The starting design is an antibody Fv, a paired heavy and light variable domain, with no reliably predicted placement on its target, type III pantothenate kinase (CoaX) from Pseudoalteromonas translucida.

Target sequence: MKLLIDVGNTSLKAKLWQNEQVQACDLNNLPWHAITHVIYACVGRSELLNAILAQAAFNSISCFEAKVTKTLGGLTCAYEHFNNLGIDRWLALIASFTLYPNKACIVVDAGTATTIDVLNCDGQHLGGWILPGLDLMTRSLTQNTQRVFDDENTPFTNQLGINTPNGLKNGALVATIGAINQAKPYLNDKNTQIIFAGGYGSLLQQQFKESIFDPMLVIKGLNYWYELDENSNKL

Starting design: VH: EVQLVQSGAEVKKPGSSVKVSCKASGGTFSSYAISWVRQAPGQGLEWMGVIIPIFGVPNYAQKFQGRVTITADESTSTAYMELSSLRSEDTAVYYCARDYYDSSGYYLDYWGQGTLVTVSS VL: NFMLTQPHSVSESPGKTVTISCTRSSGSIASNYVQWYQQRPGSAPTTVIYEDNQRPSGVPDRFSGSIDSSSNSASLTISGLKTEDEADYYCQSYDSSNHYVVFGGGTKLTVL

Predicted structure:
Amino acid sequence: MKLLIDVGNTSLKAKLWQNEQVQACDLNNLPWHAITHVIYACVGRSELLNAILAQAAFNSISCFEAKVTKTLGGLTCAYEHFNNLGIDRWLALIASFTLYPNKACIVVDAGTATTIDVLNCDGQHLGGWILPGLDLMTRSLTQNTQRVFDDENTPFTNQLGINTPNGLKNGALVATIGAINQAKPYLNDKNTQIIFAGGYGSLLQQQFKESIFDPMLVIKGLNYWYELDENSNKL
Amino acid sequence: EVQLVQSGAEVKKPGSSVKVSCKASGGTFSSYAISWVRQAPGQGLEWMGVIIPIFGVPNYAQKFQGRVTITADESTSTAYMELSSLRSEDTAVYYCARDYYDSSGYYLDYWGQGTLVTVSS
Amino acid sequence: NFMLTQPHSVSESPGKTVTISCTRSSGSIASNYVQWYQQRPGSAPTTVIYEDNQRPSGVPDRFSGSIDSSSNSASLTISGLKTEDEADYYCQSYDSSNHYVVFGGGTKLTVL
């Protein structure tokens, strides 16, 4: 089985990969004798990642850090300076490309930032957008204006707001939906799959008929990155 | 600021066991490896094994397989080394040391004061 | 599954330079970083060189480390010898194939 690790700026996510499925794991009770590979992506420093890599070395387990490349298998990165693309965006593209073959994809990761990436059916990443995430949109107004206030109990909806909390929250959601809809003209809609990940991915998915929410998209991308990278070396 | 304080000297009879403690302070305990190293009188350093406390899975030098047990208790920030079936040649100073490990390197950067274990009849 | 071999003892006069060798028996010395520890009588070891040639804070620049791939060895060089440098010195590396720490046999440095 493989140990898949995604290190973000605020947290480390670890999952096991076995039988083509993501499985939960407990870092205090990892099956080190059954793990054959550690596949990871890292955006910053992590003492916990360093400990995992040390334990892997002690158990003769090979470790692989995912990196952005201009091409991987049939997938091509849009960025001229491909290392400027965030590794999490690249992994989400890899997973989307692998899971939805021959489909154009709009890939939305709704976390601290909302990222929207456009992938055509031929595996060409066409580029994308970076937006403030829903919470950051609302916080930017409440922290930077005197007359805009928030109510924690007010939901995000796509309706016109008739009070300040509704206007704030619904405006953030509508702006995000609008950005996602603006990505559609870059693709042929017949085979387009919209895929949502991240903490607000489920909320956004509910706004788009026939879209998919996959909270494990980036983690799956780690496994597929490794498989595609390994197949390239087999020739 | 990292300090490793070991338990006191012990006198043991052949065939018995000893358990030495190593309490860490002044830093993160759970994610740093703790190695155990011994030194017989007039002899060199001999690595015995290592544990990363959060994982709880020790790795032992082949010479000590079957006689050594290394454990860690995260709640007390304490690592333990137990050596069984003691012989006179196990008379040594036993050290714990924190392993520094990152993408750049690996070395023992903080050492305990040592624990003398004397095995005599 | 390798050994690190050091001379049993070396001696030199104050102000002079000494080099202590550390030869790896199998595999390349360059495969893993080499550390050097100083141990004075009755004390725990302390690091004087890590990662082949790096000095921890507080270690004088007269201590230096190097790697020689042709002789498959690491060296600790101490220039401007002082009487306080009299100690046992150990090299150390990691055996990635057997997943454990390897120490050299140690070198007693005498400053006369």

Every structure and change in binding described here is computed for each variant, not measured. Residues are numbered sequentially along each chain, without an antibody numbering scheme.

## Variant 1: heavy V50I+V57T+P58A

All three mutations lie in CDR-H2, where the original residues have no assignable contacts. With them in place, predicted binding is as poor as for the baseline, which is the starting design. A slightly larger aliphatic side chain, a new hydroxyl and the loss of a proline leave the placement unresolved.

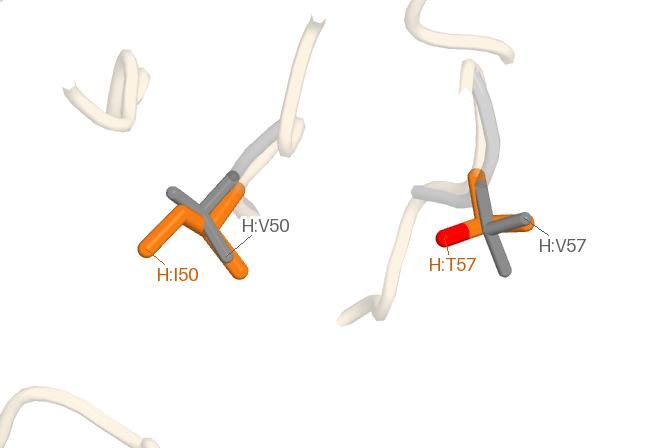
Heavy V50I and V57T are overlaid on the variant's pose, with old side chains gray, new ones orange and no target residue (blue in these close-ups) near enough to draw. Dashes in these pictures mark polar contacts in a single prediction; the text counts only contacts that most of the models share.

## Variant 2: heavy F55W+V57T+P58A

Here V57T+P58A accompanies a larger aromatic ring in place of heavy Phe55, another CDR-H2 residue without known partners. In silico, affinity is on par with the poor baseline. No dependable interface emerges, so nothing is kept.

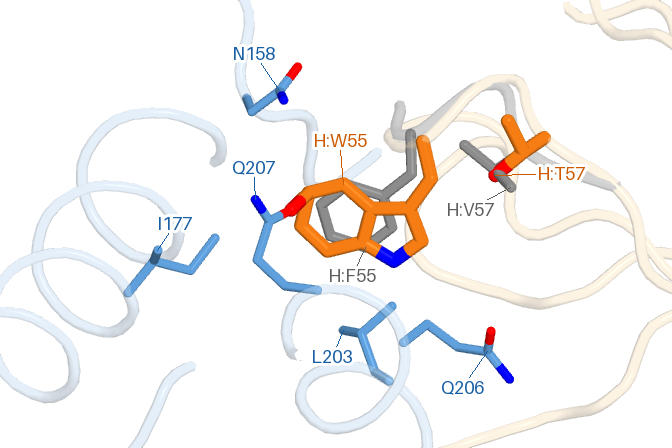
Heavy F55W and V57T are overlaid on the variant's pose near target Asn158, Ile177, Leu203, Gln206 and Gln207.

## Variant 3: heavy V50W+V57T+P58A

The same pair now comes with a bulky indole replacing heavy Val50. The modelled interaction stays just as poor, and the baseline stands. Neither enlargement of this valine settles the antibody on a site.

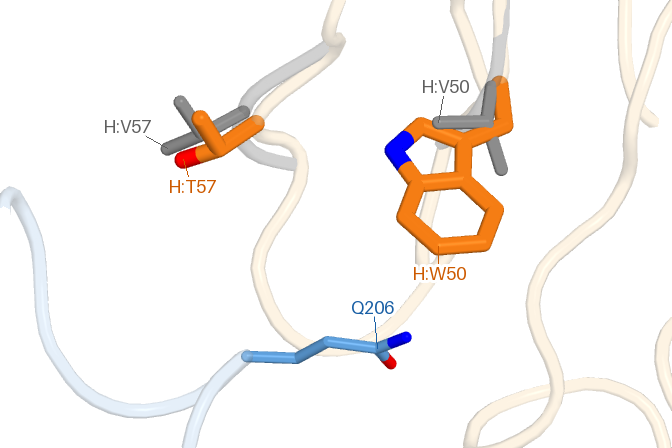
Heavy V50W and V57T are overlaid on the variant's pose near target Gln206.

## Variant 4: heavy V57T+P58A+Y100W

The pair is joined by tryptophan in place of heavy Tyr100, a CDR-H3 residue with no defined contacts yet. The prediction suggests that this variant binds as poorly as the baseline. Its placement remains uncertain, and it is set aside.

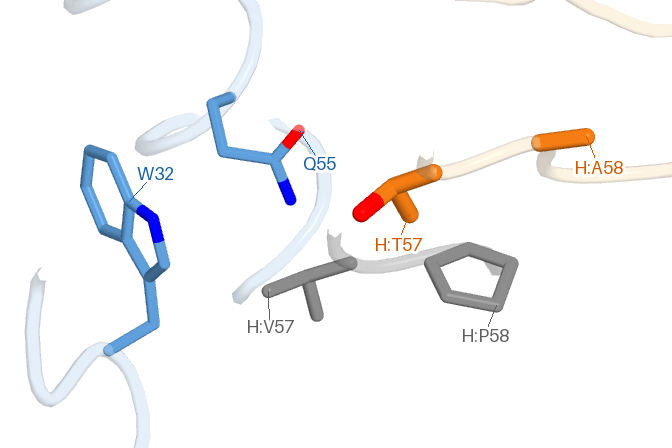
Heavy V57T and P58A are shown with target Trp32 and Gln55.

## Variant 5: heavy A33V+V57T+P58A

The pair is combined with valine in place of heavy Ala33 in CDR-H1, likewise without defined contacts. With these mutations, predicted binding is far stronger, and this variant becomes the baseline.

The antibody now sits against a target helix. Heavy Val33 rests on target Ala51 and Ala54, while heavy Thr57 hydrogen-bonds to target Gln55 and lies against it and Phe58. Heavy Ala58 makes no consistent contact. Valine's branched side chain plausibly fills space over the two small alanines. A33V distinguishes this variant from the earlier ones, though it may need its companions.

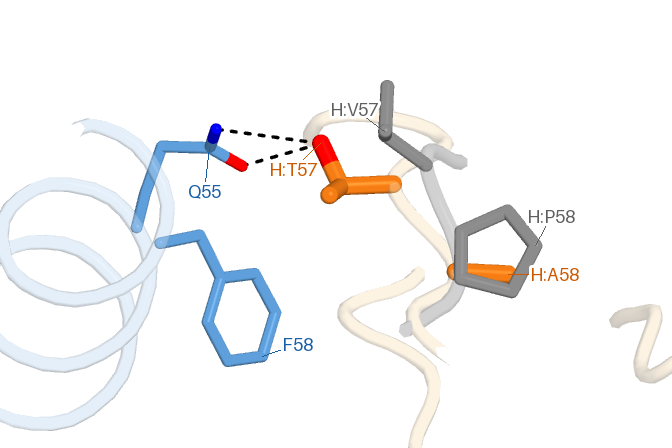
Heavy V57T and P58A are overlaid on the variant's pose beside target Gln55 and Phe58.

## Variant 6: heavy V33A+S103R+L108F

Heavy Val33, which covers target Ala51 and Ala54, reverts to alanine. In CDR-H3, heavy Ser103, touching target Cys63, becomes arginine, and heavy Leu108, without a stable contact, becomes phenylalanine. Computed affinity declines sharply, so the baseline is retained. The defined placement disappears. Losing the valine's packing is a likely contributor, but the two larger side chains could also interfere.

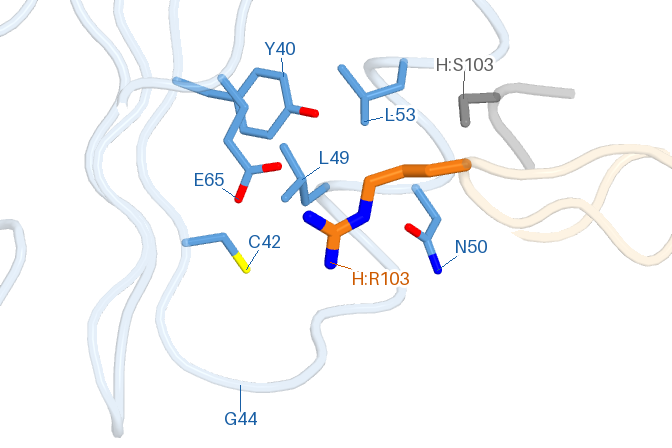
Heavy S103R is overlaid on the variant's pose among target Tyr40, Cys42, Gly44, Leu49, Asn50, Leu53 and Glu65.

## Variant 7: heavy S30I+V33A

The same reversion over the target alanines accompanies isoleucine at heavy Ser30, a CDR-H1 residue with no regular partner. The predicted interaction is greatly weakened, and neither mutation is kept. Again the antibody has no reliable placement. V33A is shared with variant 6, suggesting that this baseline depends on the valine, although neither variant isolates it.

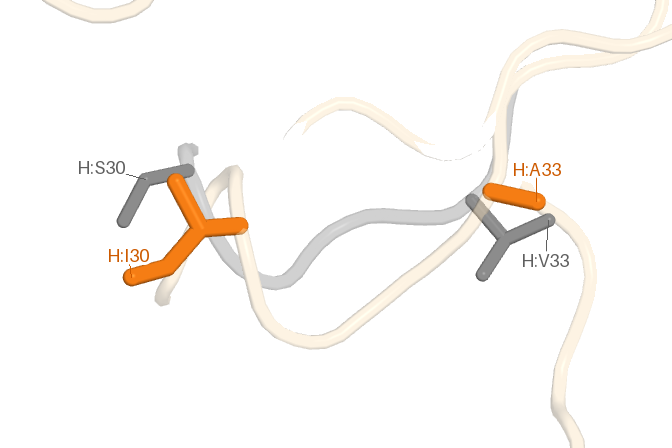
Heavy S30I and V33A are overlaid on the variant's pose, with no target residue near enough to draw.

## Variant 8: heavy V33A+D99S+S103T+S104R

V33A now comes with three CDR-H3 mutations. Beforehand, heavy Asp99 makes a backbone hydrogen bond to target Asn50, heavy Ser103 touches target Cys63, and heavy Ser104 has no consistent contact. By prediction, this variant plausibly binds better, and it becomes the baseline.

None of the four new residues holds a steady contact. Elsewhere, heavy Tyr32 and Glu74 gain hydrogen bonds to target Glu47 and Asn28, respectively, and heavy Phe55 reaches target Leu30. Heavy Thr28 loses its backbone hydrogen bond to target Glu47, heavy Ser31 loosens from that residue, and heavy Thr57 loses its packing against target Gln55. The CDR-H3 mutations may shift how the antibody sits, but the contacts do not explain the gain directly. Valine at heavy position 33 is evidently dispensable in this background.

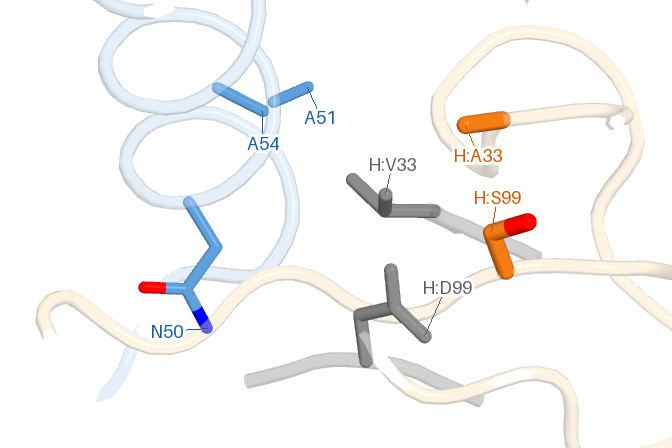
Heavy V33A and D99S are shown with target Asn50, Ala51 and Ala54.

## Variant 9: heavy T57Y

Heavy Thr57, hydrogen-bonded to target Gln55, becomes tyrosine. With T57Y in place, expected binding is about the same, so threonine stays.

The tyrosine lies against target Trp32, His33, Gln55 and Asn59, with a hydrogen bond to His33 and a backbone one to Gln55. Heavy Thr28 and Ser31 engage target Glu47, but heavy Ile52 leaves target Phe58 and heavy Glu74 loses its bond to target Asn28. These changes may offset one another: a side chain can touch more without improving the whole interface.

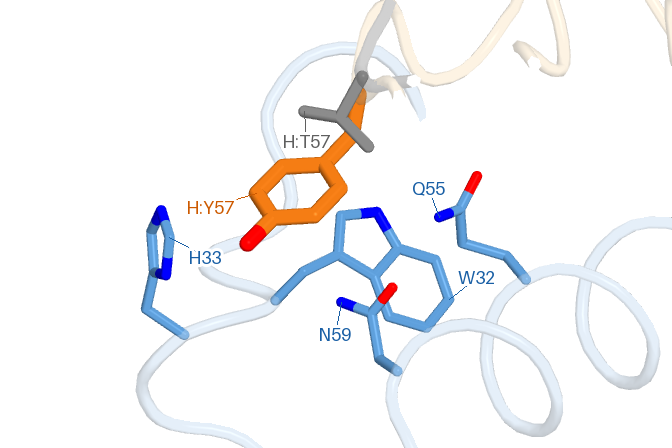
Heavy T57Y is shown with target Trp32, His33, Gln55 and Asn59.

## Variant 10: heavy S30R+S31T+A33V

In CDR-H1, heavy Ser30 and Ala33 lack stable contacts, while heavy Ser31 only grazes target Glu47 and Ala51. In silico, mutating all three improves affinity, making this the baseline.

Heavy Arg30 hydrogen-bonds to target Asn28, heavy Thr31 nestles against target Leu48 and Ala51, and heavy Val33 now meets target Phe58. Heavy Tyr32 gives up target Glu47, and heavy Glu74 gives up target Asn28. Arginine's reach and the added methyl groups plausibly suit a polar loop residue beside a largely nonpolar helix face, though no single mutation can be credited.

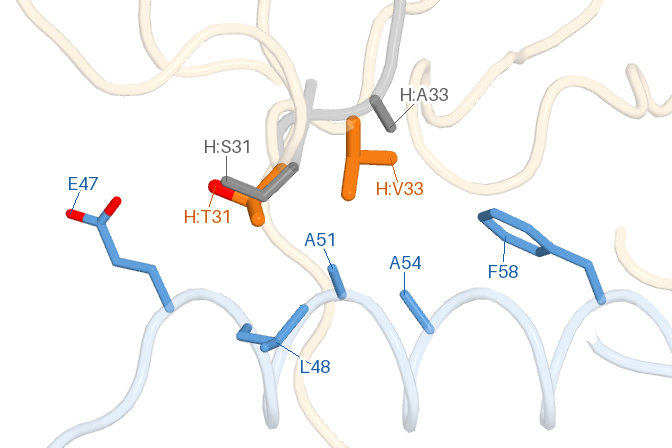
Heavy S31T and A33V are shown with target Glu47, Leu48, Ala51, Ala54 and Phe58.

## Variant 11: heavy T31S+L108F

Heavy Thr31 loses a methyl group beside target Leu48 and Ala51, and the non-contacting heavy Leu108 becomes phenylalanine. The modelled interaction is preserved, and the baseline is unchanged.

Heavy Ser31 touches target Glu47 instead, as do heavy Thr28 and Tyr32, while heavy Phe108 finds no partner. Heavy Val33 adds target Ala51, but heavy Asn59 and Tyr106 release target Phe58. Contact seems to be traded between the ends of the helix.

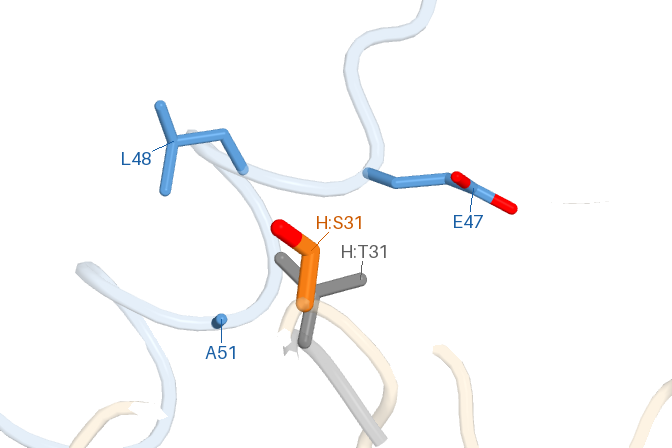
Heavy T31S is shown with target Glu47, Leu48 and Ala51.

## Variant 12: heavy V33W+I52T + light Y94I

Heavy Val33 touches target Phe58, and heavy Ile52 in CDR-H2 spans target Ala51, Ala54, Gln55 and Phe58. Light Tyr94 in CDR-L3 just brushes that phenylalanine. With all three replaced, the antibody is predicted to bind far worse, and the baseline stands.

No reliable placement remains. Tryptophan may crowd the helix, while threonine puts a smaller, polar group in a hydrophobic patch. Their effects cannot be separated from the light-chain mutation.

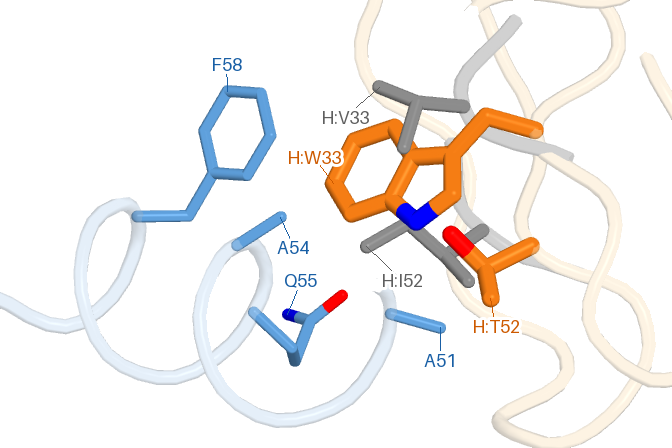
Heavy V33W and I52T are shown with target Ala51, Ala54, Gln55 and Phe58.

## Variant 13: heavy T31S+S99G+T103S

Three side chains shrink: heavy Thr31, against target Leu48 and Ala51, and heavy Ser99 and Thr103, neither with a regular partner. With these mutations, computed binding about matches the baseline, which is retained.

Heavy Ser31 again meets target Glu47, and light Tyr94 takes over from heavy Tyr106 on target Phe58. Heavy Gly99 and Ser103 make no stable contact, which may explain their tolerance.

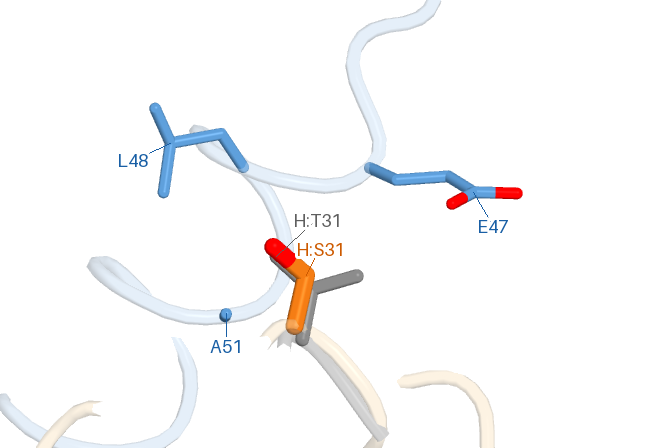
Heavy T31S appears beside target Glu47, Leu48 and Ala51.

## Variant 14: heavy L108F

Heavy Leu108, without a consistent target contact, is mutated alone. Predicted affinity is on par with the baseline, so leucine stays. Light Tyr94 gains contact with target Phe58, but the new ring engages nothing on the target, probably explaining the neutral result.

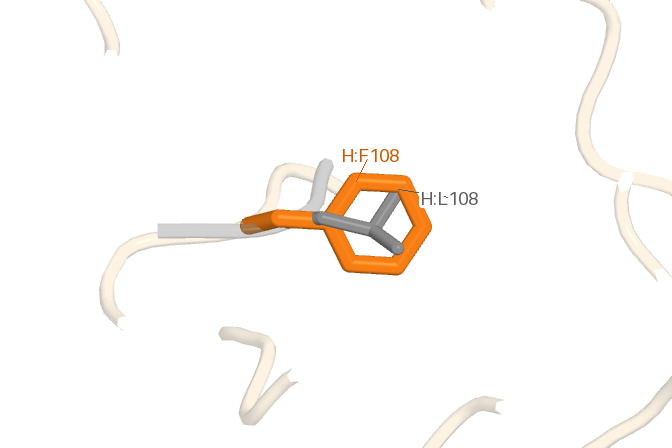
Heavy L108F is shown, with no target residue near enough to draw.

## The resulting design and what the target favors

The best design is variant 10, carrying heavy S30R+S31T+A33V+V57T+P58A+D99S+S103T+S104R and an unchanged light chain. It is predicted to bind far better than the start, with moderate confidence in the interface.

Final design: VH: EVQLVQSGAEVKKPGSSVKVSCKASGGTFRTYVISWVRQAPGQGLEWMGVIIPIFGTANYAQKFQGRVTITADESTSTAYMELSSLRSEDTAVYYCARSYYDTRGYYLDYWGQGTLVTVSS VL: NFMLTQPHSVSESPGKTVTISCTRSSGSIASNYVQWYQQRPGSAPTTVIYEDNQRPSGVPDRFSGSIDSSSNSASLTISGLKTEDEADYYCQSYDSSNHYVVFGGGTKLTVL

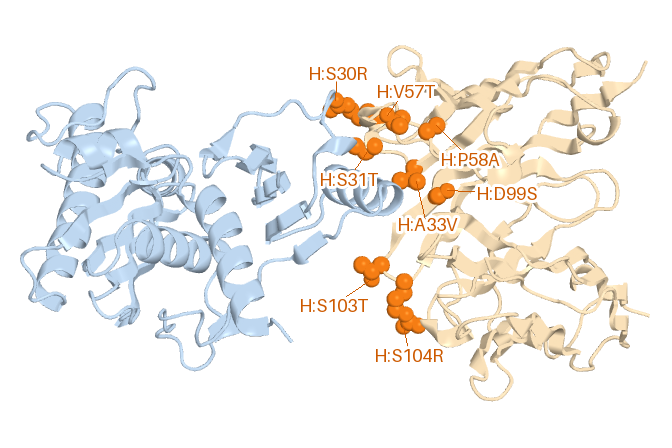
The whole final complex shows the target in pale blue, the binder in pale orange and side chains that differ from the start as orange spheres.

The predictions favor a mostly hydrophobic surface against the target helix from Leu48 to Phe58. Heavy Val33, Val50, Ile52, Asn59 and Tyr106 surround target Phe58. Heavy Ile52 also covers target Ala51 and Ala54, and the ring of heavy Phe55 meets target Leu30, Trp32, Ala51, Ile52 and Gln55. Heavy Tyr100 and Tyr101 engage target Asn50, with the latter extending over target Leu53, Ala54 and Ala57.

At the edges, the favored design offers hydrogen-bonding groups: heavy Arg30 to target Asn28, and light His99 to target Ser60 and the Ala57 backbone. Heavy position 31 accepts threonine or serine, while extra aromatic bulk at heavy 57 or 108 brings no predicted gain.

The predictions favor compact, branched hydrophobic residues at heavy 33 and 52. They argue against combining a bulky residue at 33 with a polar one at 52, at least alongside light Y94I, and against alanine at 33 unless heavy D99S+S103T+S104R accompanies it.